# Nanobody mutations against an Enterobacterales transporter

Target, a transporter sequence from Enterobacterales: MLSVRSFFAAAEGLFTDLESRIKGKRIVVLKWDAVPVLDAGGLDAFQRFVKRLPEGCELRISNLEFQPLRTMARAGIKPIPGRLTFFPNRTAALADLIS

Starting nanobody (the binder): QLQLVESGGGLVQAGGSMRLSCAASGSVSNYFMGWHRQAPGKQRELVAAIISYLNLADDSVKGRFTISRDNTKNTVYLQMNSLKVEDTAVYYCARIVPFGDGADYWGQGTQVTVSS

The two are predicted to dock like this:
């Protein structure tokens, strides 16, 4: 659970840790329900993480709130087929893997 | 050149429902699409947005307004329920683009008037 002020510092450490943990994974779901506000530092860390995703890895964003969504849109972030997709919640983001 | 045409507005009594449509001349499937509104004397505000399988509405209309789209028809919708007089505004469909890349692509707007 991350706040606006701690998100940037925690986000850089979190994304560095995530980069090592997602090697070899085909699908990664990142749940954003604890992030009501996304600032410029958090946005930059996220964009770098997406850019560095391993080949063949798909990142699925779930539970994004309205302010972070608007911030991402204004920054030019958009879905990338096979790499970045947005879902309402974790269940929807995992639906094709759970049957 | 993307063109957006809004329709479906009109006069409705408070508590009523209305569905707005936004016909696009090109694909809307891989973009942040949004509905904005501008009430008299107020600035234009984003009220709902859609990206991938995620659709969200601003707190002021949450639970009452739902954005959706039909990618096969290149059309974005705004379903408005439990309408209030304060929802009276011109509603605009937009493809949201980064600041500094020019203006967002906007339609001409459709008037929604909610009477008590």
């Amino acid at each position: 659970m991350l706040s606006v002020r701690s998100f940037f510092a925690a986000a850089e450490g979190l994304f560095t840790d995530l980069e090592s943990r997602i090697k070899g994974k085909r699908i990664v779901v990142l749940k954003w329900d604890a992030v009501p506000v996304l600032d410029a530092g958090g946005l930059d860390a996220f964009q770098r993480f997406v850019k560095r995703l391993p080949e063949g890895c798909e990142l699925r964003i779930s539970n994004l709130e309205f302010q972070p969504l608007r911030t991402m849109a204004r920054a030019g972030i958009k879905p990338i087929p096979g790499r970045l997709t947005f879902f309402p919640n974790r269940t929807a983001a995992l639906a094709d893997l759970i049957s | 050149q993307l063109q957006l045409v809004e329709s479906g507005g009109g006069l409705v009594q408070a508590g009523g429902s209305m569905r707005l449509s936004c016909a696009a001349s090109g694909s809307v499937s891989n973009y942040f699409m949004g509905w904005h509104r501008q009430a008299p004397g107020k600035q234009r505000e984003l009220v709902a947005a859609i990206i991938s399988y995620l659709n969200l509405a601003d707190d002021s209309v949450k639970g009452r307004f739902t954005i959706s789209r039909d990618n096969t028809k290149n059309t974005v919708y705004l379903q408005m329920n439990s309408l209030k007089v304060e929802d009276t505004a011109v509603y605009y469909c937009a493809r949201i683009v980064p600041f500094g890349d020019g203006a967002d692509y906007w339609g001409q707007g459709t008037q929604v008037t909610v009477s008590s």

Residues are numbered sequentially along each chain, not by an antibody scheme. All structures and binding outcomes here are computed, not measured.

## The site

The target presents helical residues, including F66, L69, R70 and A73, a strand running through T85, F86 and F87, and nearby loops. The starting binder meets the strand with CDR2, which also reaches the helical surface alongside CDR1, CDR3 and framework residue L46. Each trial mutates the working design, meaning the best binder so far, and is compared with it.

## Trial 1: F32→E and D58→Y

Computed ranking places F32→E with D58→Y far below the working design. In CDR1, F32 originally rests against target L69, M72, A73 and I77, while D58 in CDR2 meets target F66. The variant cannot be placed reliably on the target. A carboxylate in that nonpolar patch is plausibly costly, but neither mutation is tested alone.

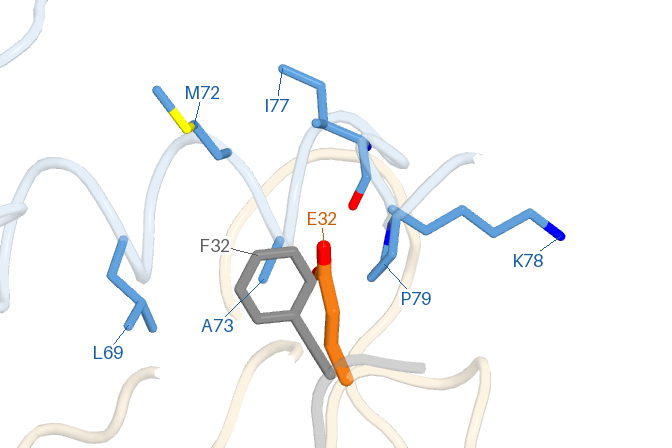
F32→E, overlaid on the earlier pose near target L69, M72, A73 and I77, with the old side chain gray, the new one orange and target residues blue. Throughout, dashed lines are the polar contacts of just the one model drawn; the text follows the consensus of the predictions, so the two can differ.

## Trial 2: S52→V

With S52→V, predicted affinity falls sharply. S52 in CDR2 lies against target T85 and F86 and hydrogen-bonds to the F86 backbone. Valine has no hydroxyl and adds a branch, which may explain why no dependable binding arrangement emerges.

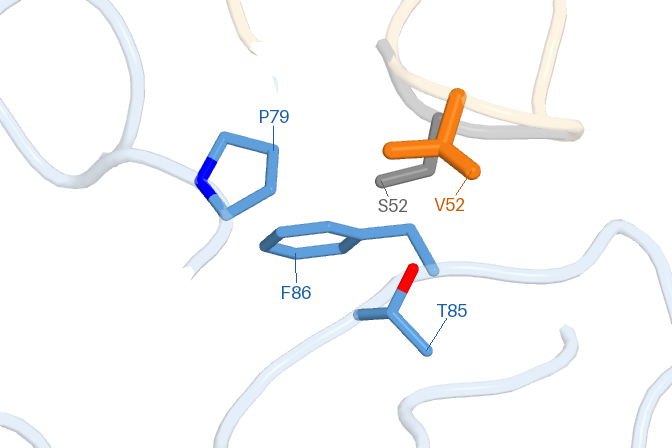
S52→V beside target P79, T85 and F86.

## Trial 3: S52→T and L54→P

In the modelled complex, the S52→T, L54→P variant binds far less favorably. L54 in CDR2 normally sits among target L64, L69, F86 and F87, but the new contacts are uncertain. Proline shortens that hydrophobic reach and constrains the backbone, while threonine keeps a hydroxyl but may crowd the target strand. Either could be responsible.

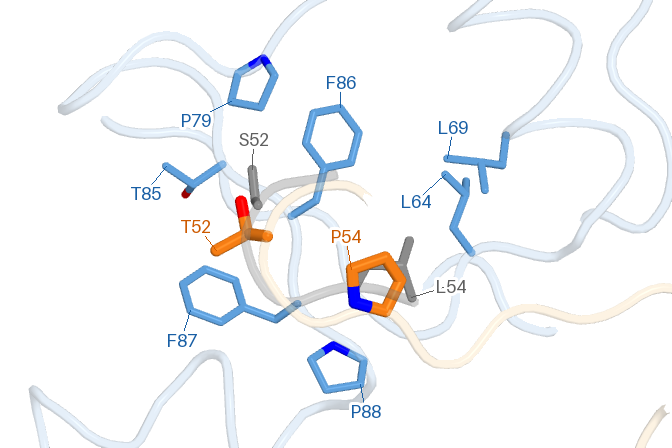
S52→T and L54→P with target L64, L69, T85, F86 and F87.

## Trial 4: N55→P

The N55→P variant is predicted to perform worse than the working design. Neither residue at this CDR2 position keeps a stable contact with the target, and the neighboring L54 even gains one with target P88. The contacts do not explain the loss.

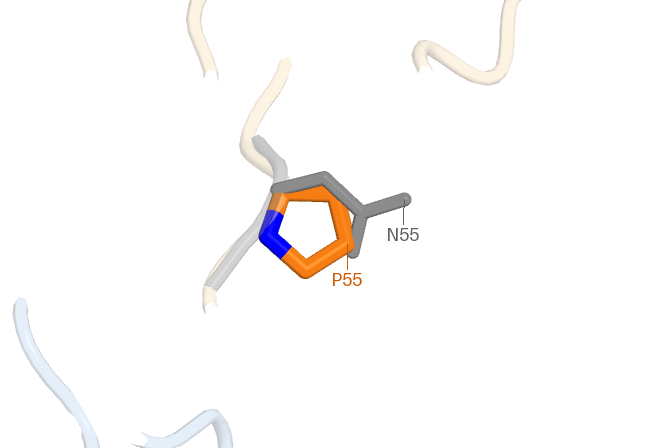
N55→P, with no target residue near enough to draw.

## Trial 5: L54→D and A57→L

Given L54→D and A57→L, expected binding is greatly diminished. L54 starts in its hydrophobic cluster, and A57, also in CDR2, only grazes target F66. The variant has no trustworthy pose. Burying aspartate among leucines and phenylalanines is a likely penalty, though added bulk at 57 may also matter.

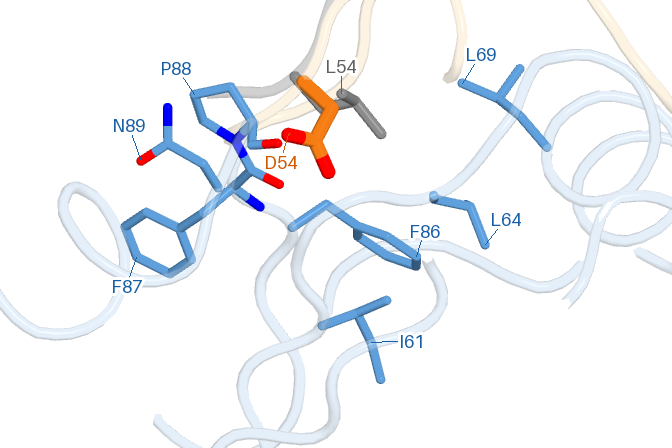
L54→D, overlaid on the earlier pose near target L64, L69, F86 and F87.

## Trial 6: L56→W and P98→E

Following L56→W and P98→E, predicted binding is severely impaired. Beforehand, L56 in CDR2 lies against target E65, F66 and L69, and P98 in CDR3 against target A75 and G76. Afterwards, the binder's placement is unclear. Tryptophan may be too large, or glutamate may loosen CDR3.

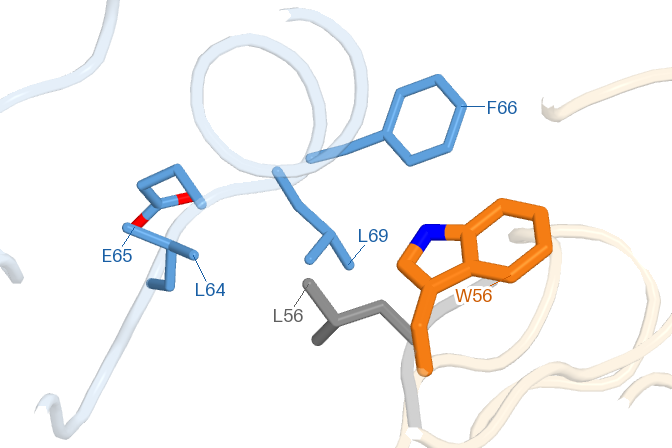
L56→W beside target L64, E65, F66 and L69.

## Trial 7: F32→I and F99→D

The calculations rank F32→I with F99→D above the working design. Of the four target residues that F32 touches, the smaller I32 keeps only A73. In CDR3, F99 brushes target R74, whereas D99 has no lasting contact, so there is no evidence of a salt bridge. Meanwhile binder I51 gains target L69, and binder L54 trades L69 for target P88.

A smaller, still nonpolar residue at 32 may let CDR2 settle differently, but the gain belongs to the pair. Both mutations are carried forward.

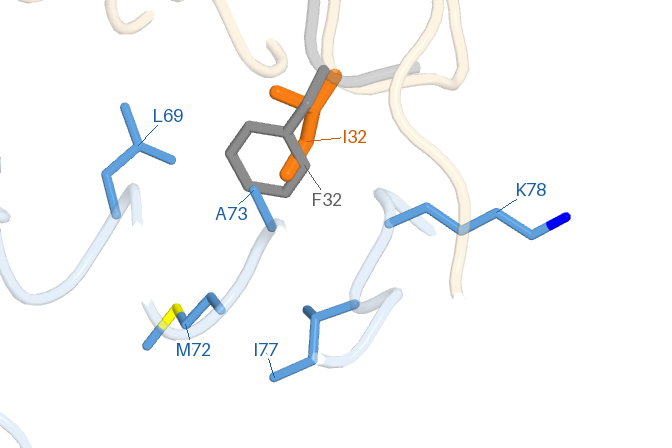
F32→I near target L69, M72, A73 and I77.

## Trial 8: S52→W and L56→I

With S52→W and L56→I, computed affinity drops far below that of the working design. The new contacts cannot be read reliably. Tryptophan replaces the hydroxyl at the target strand with a large ring system, and isoleucine moves the branch point of the side chain facing target F66 and L69. Both could disturb the fit.

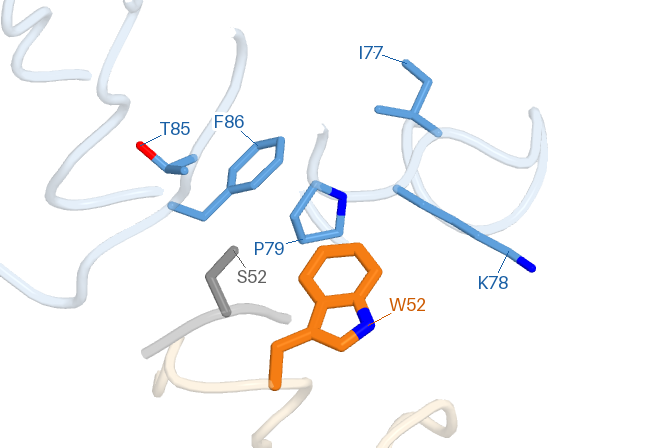
S52→W near target P79, T85 and F86.

## Trial 9: S52→T and L56→Y

In simulations, the S52→T, L56→Y variant binds much less favorably. No convincing complex emerges to show what becomes of the serine's bond to target F86 or the leucine's packing against target F66 and L69. Threonine at 52 now appears in two unfavorable pairs, which casts suspicion on it without isolating it.

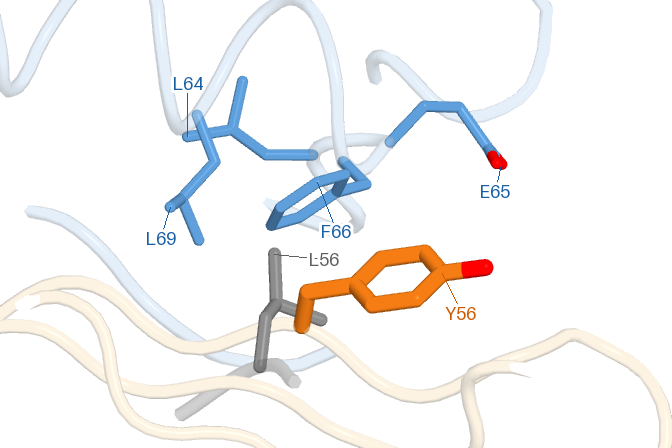
L56→Y beside target L64, E65, F66 and L69.

## Trial 10: A49→L and N55→P

The A49→L, N55→P variant is predicted to outperform the working design. In CDR2, A49 reaches only target L69, while L49 spans target F66, L69 and R70. P55 lightly touches target P88, and binder I96 loses its contact with target A73.

Leucine plausibly fills space over the helical surface, where even arginine offers a nonpolar stretch of side chain. N55→P alone is unfavorable in trial 4, but the background now differs, so the two contributions remain unresolved. Both mutations are kept.

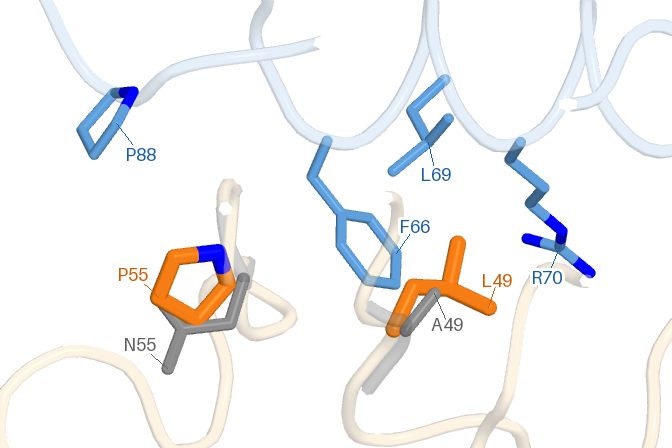
A49→L and N55→P with target F66, L69, R70 and P88.

## Trial 11: Y53→R

Given Y53→R, the model expects weaker binding. Y53 in CDR2 lies across target T85 and F87, and its backbone hydrogen-bonds to that of target F86. Arginine keeps this bond and the F87 contact but loses T85. A flat ring seems to cover the strand better than a flexible, charged chain.

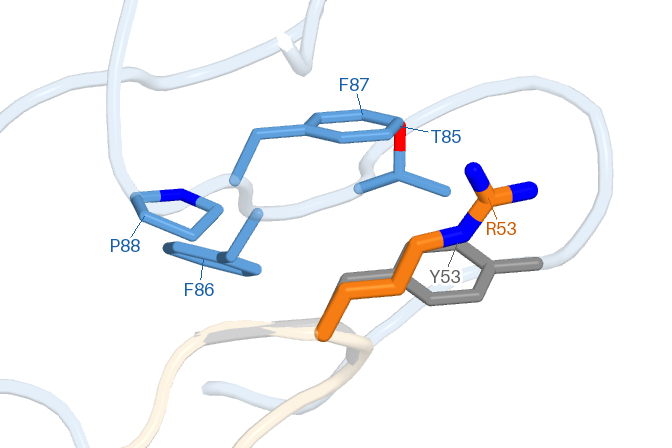
Y53→R beside target T85, F86, F87 and P88.

## Trial 12: P98→T

Following P98→T, modelled binding is about the same. Proline's packing against target G76 gives way to glancing contacts with target A73, A75 and G76. The ring appears dispensable here, but threonine offers no clear advantage, so P98 stays.

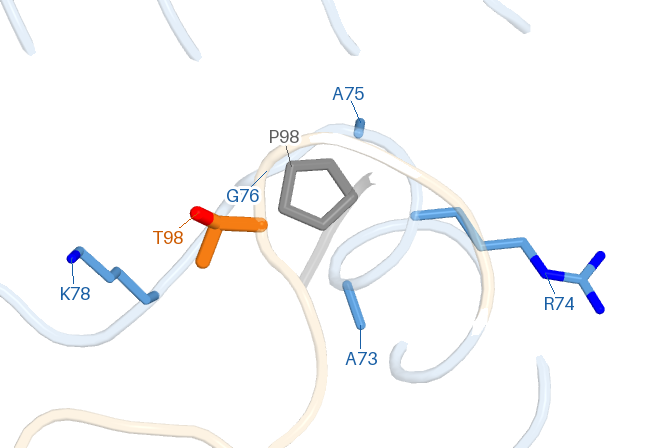
P98→T near target A73, R74, A75 and G76.

## Trial 13: S52→H

The prediction puts S52→H far below the working design. Histidine preserves the contacts with target T85 and F86, still bonds to the F86 backbone, and adds target P79. These contacts do not account for the loss, although fitting a ring where serine sat may introduce strain.

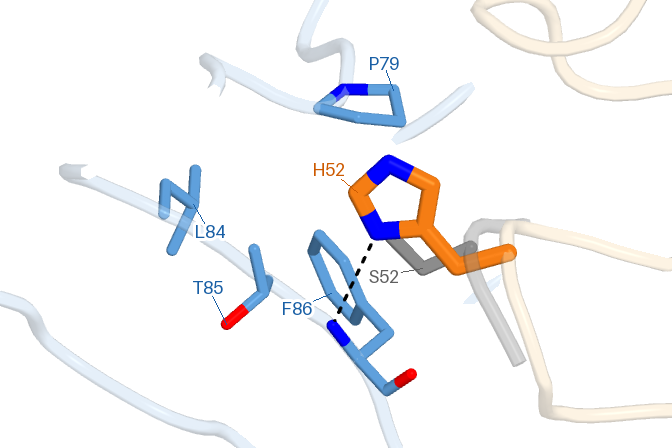
S52→H beside target P79, L84, T85 and F86.

## Trial 14: V97→G

With V97→G, predicted affinity increases. V97 in CDR3 only skims target A73, and G97 makes similarly faint contact with target A73 and R74. So small a change hardly explains the gain; glycine may instead let the loop adopt a more comfortable conformation. The mutation joins the working design.

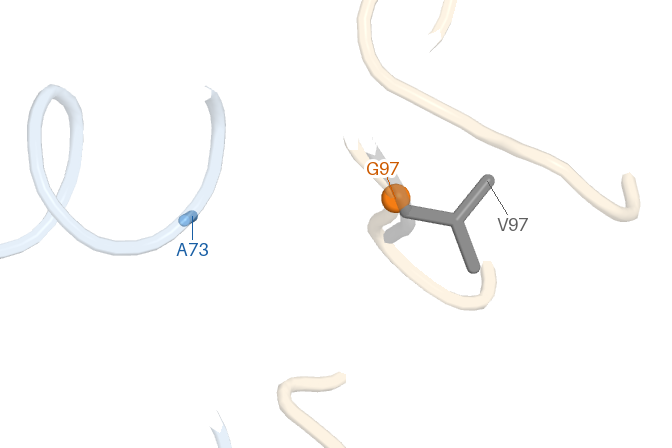
V97→G near target A73.

## Trial 15: Y31→K and L54→F

In the modelled complex, the Y31→K, L54→F variant binds far less favorably. Y31 in CDR1 rests against target K78, whereas K31 puts a second positive charge near it. F54 retains target L64, F87 and P88 but loses F86. Elsewhere, binder N30 loses target P81, and binder S52 loses both target T85 and its bond to F86. Charge repulsion and displacement of CDR2 by the larger ring are both plausible causes.

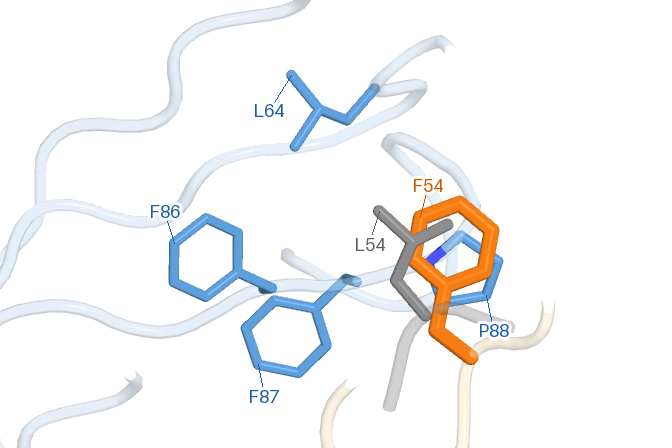
L54→F among target L64, F86, F87 and P88.

## Trial 16: S52→Q and G97→L

The S52→Q, G97→L variant is predicted to perform far worse than the working design. Q52 still bonds to the target F86 backbone, but its packing shifts from T85 and F86 to P79. L97 has no persistent contact in place of glycine's faint ones. Binder L56 gains target L64, while binder N30, Y31 and Y53 lose target P81, K78 and T85, respectively. Bulk at either mutated position may shift the binder.

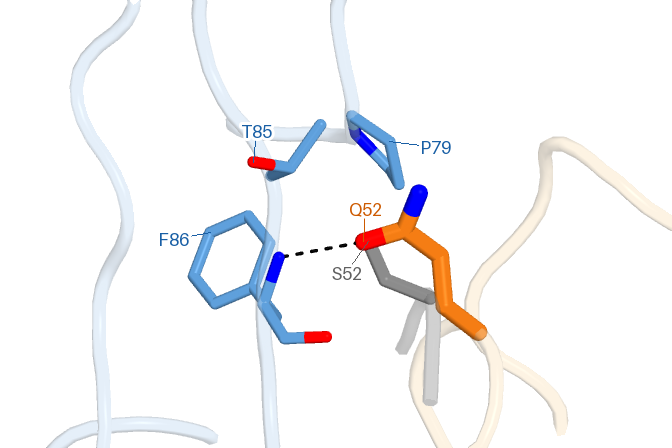
S52→Q beside target P79, T85 and F86.

## The final design

The best of the series is the trial 14 variant, carrying F32→I, A49→L, N55→P, V97→G and F99→D. It is predicted to bind far better than the start, with a confidently modelled interface.

Final sequence: QLQLVESGGGLVQAGGSMRLSCAASGSVSNYIMGWHRQAPGKQRELVALIISYLPLADDSVKGRFTISRDNTKNTVYLQMNSLKVEDTAVYYCARIGPDGDGADYWGQGTQVTVSS

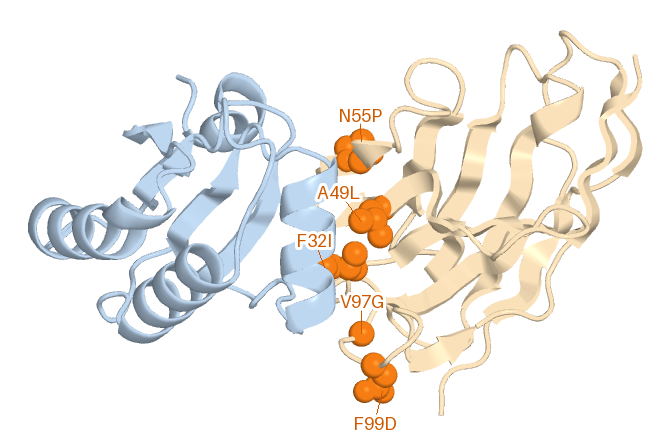
The final complex, with the target pale blue, the binder pale orange and side chains that differ from the start as orange spheres.

## What this target wants from a binder

The predictions favor a CDR2 that hydrogen-bonds to the target strand and surrounds those bonds with nonpolar packing. They prefer a small serine at binder position 52, tyrosine over arginine at 53, and leucine at 54. Every replacement tried at 52 is larger and accompanies a large predicted loss, even when the hydrogen bond survives.

On the target's helical surface, binder L46, L49, I51 and L56 cover F66, L69 and R70 with aliphatic side chains, and binder D58 also meets F66. In the final complex, binder I32 and I96 meet target A73, while binder N30 and Y31 reach target P81 and K78. In CDR3, glycine is favored over valine at 97, and 98 accepts proline or threonine.

Above all, the predictions argue against bulk at binder position 52. They also disfavor negative charge at 32 or 54, positive charge at 31, proline at 54, and aromatic rings at 54 or 56, though these lessons come from paired mutations and are less certain.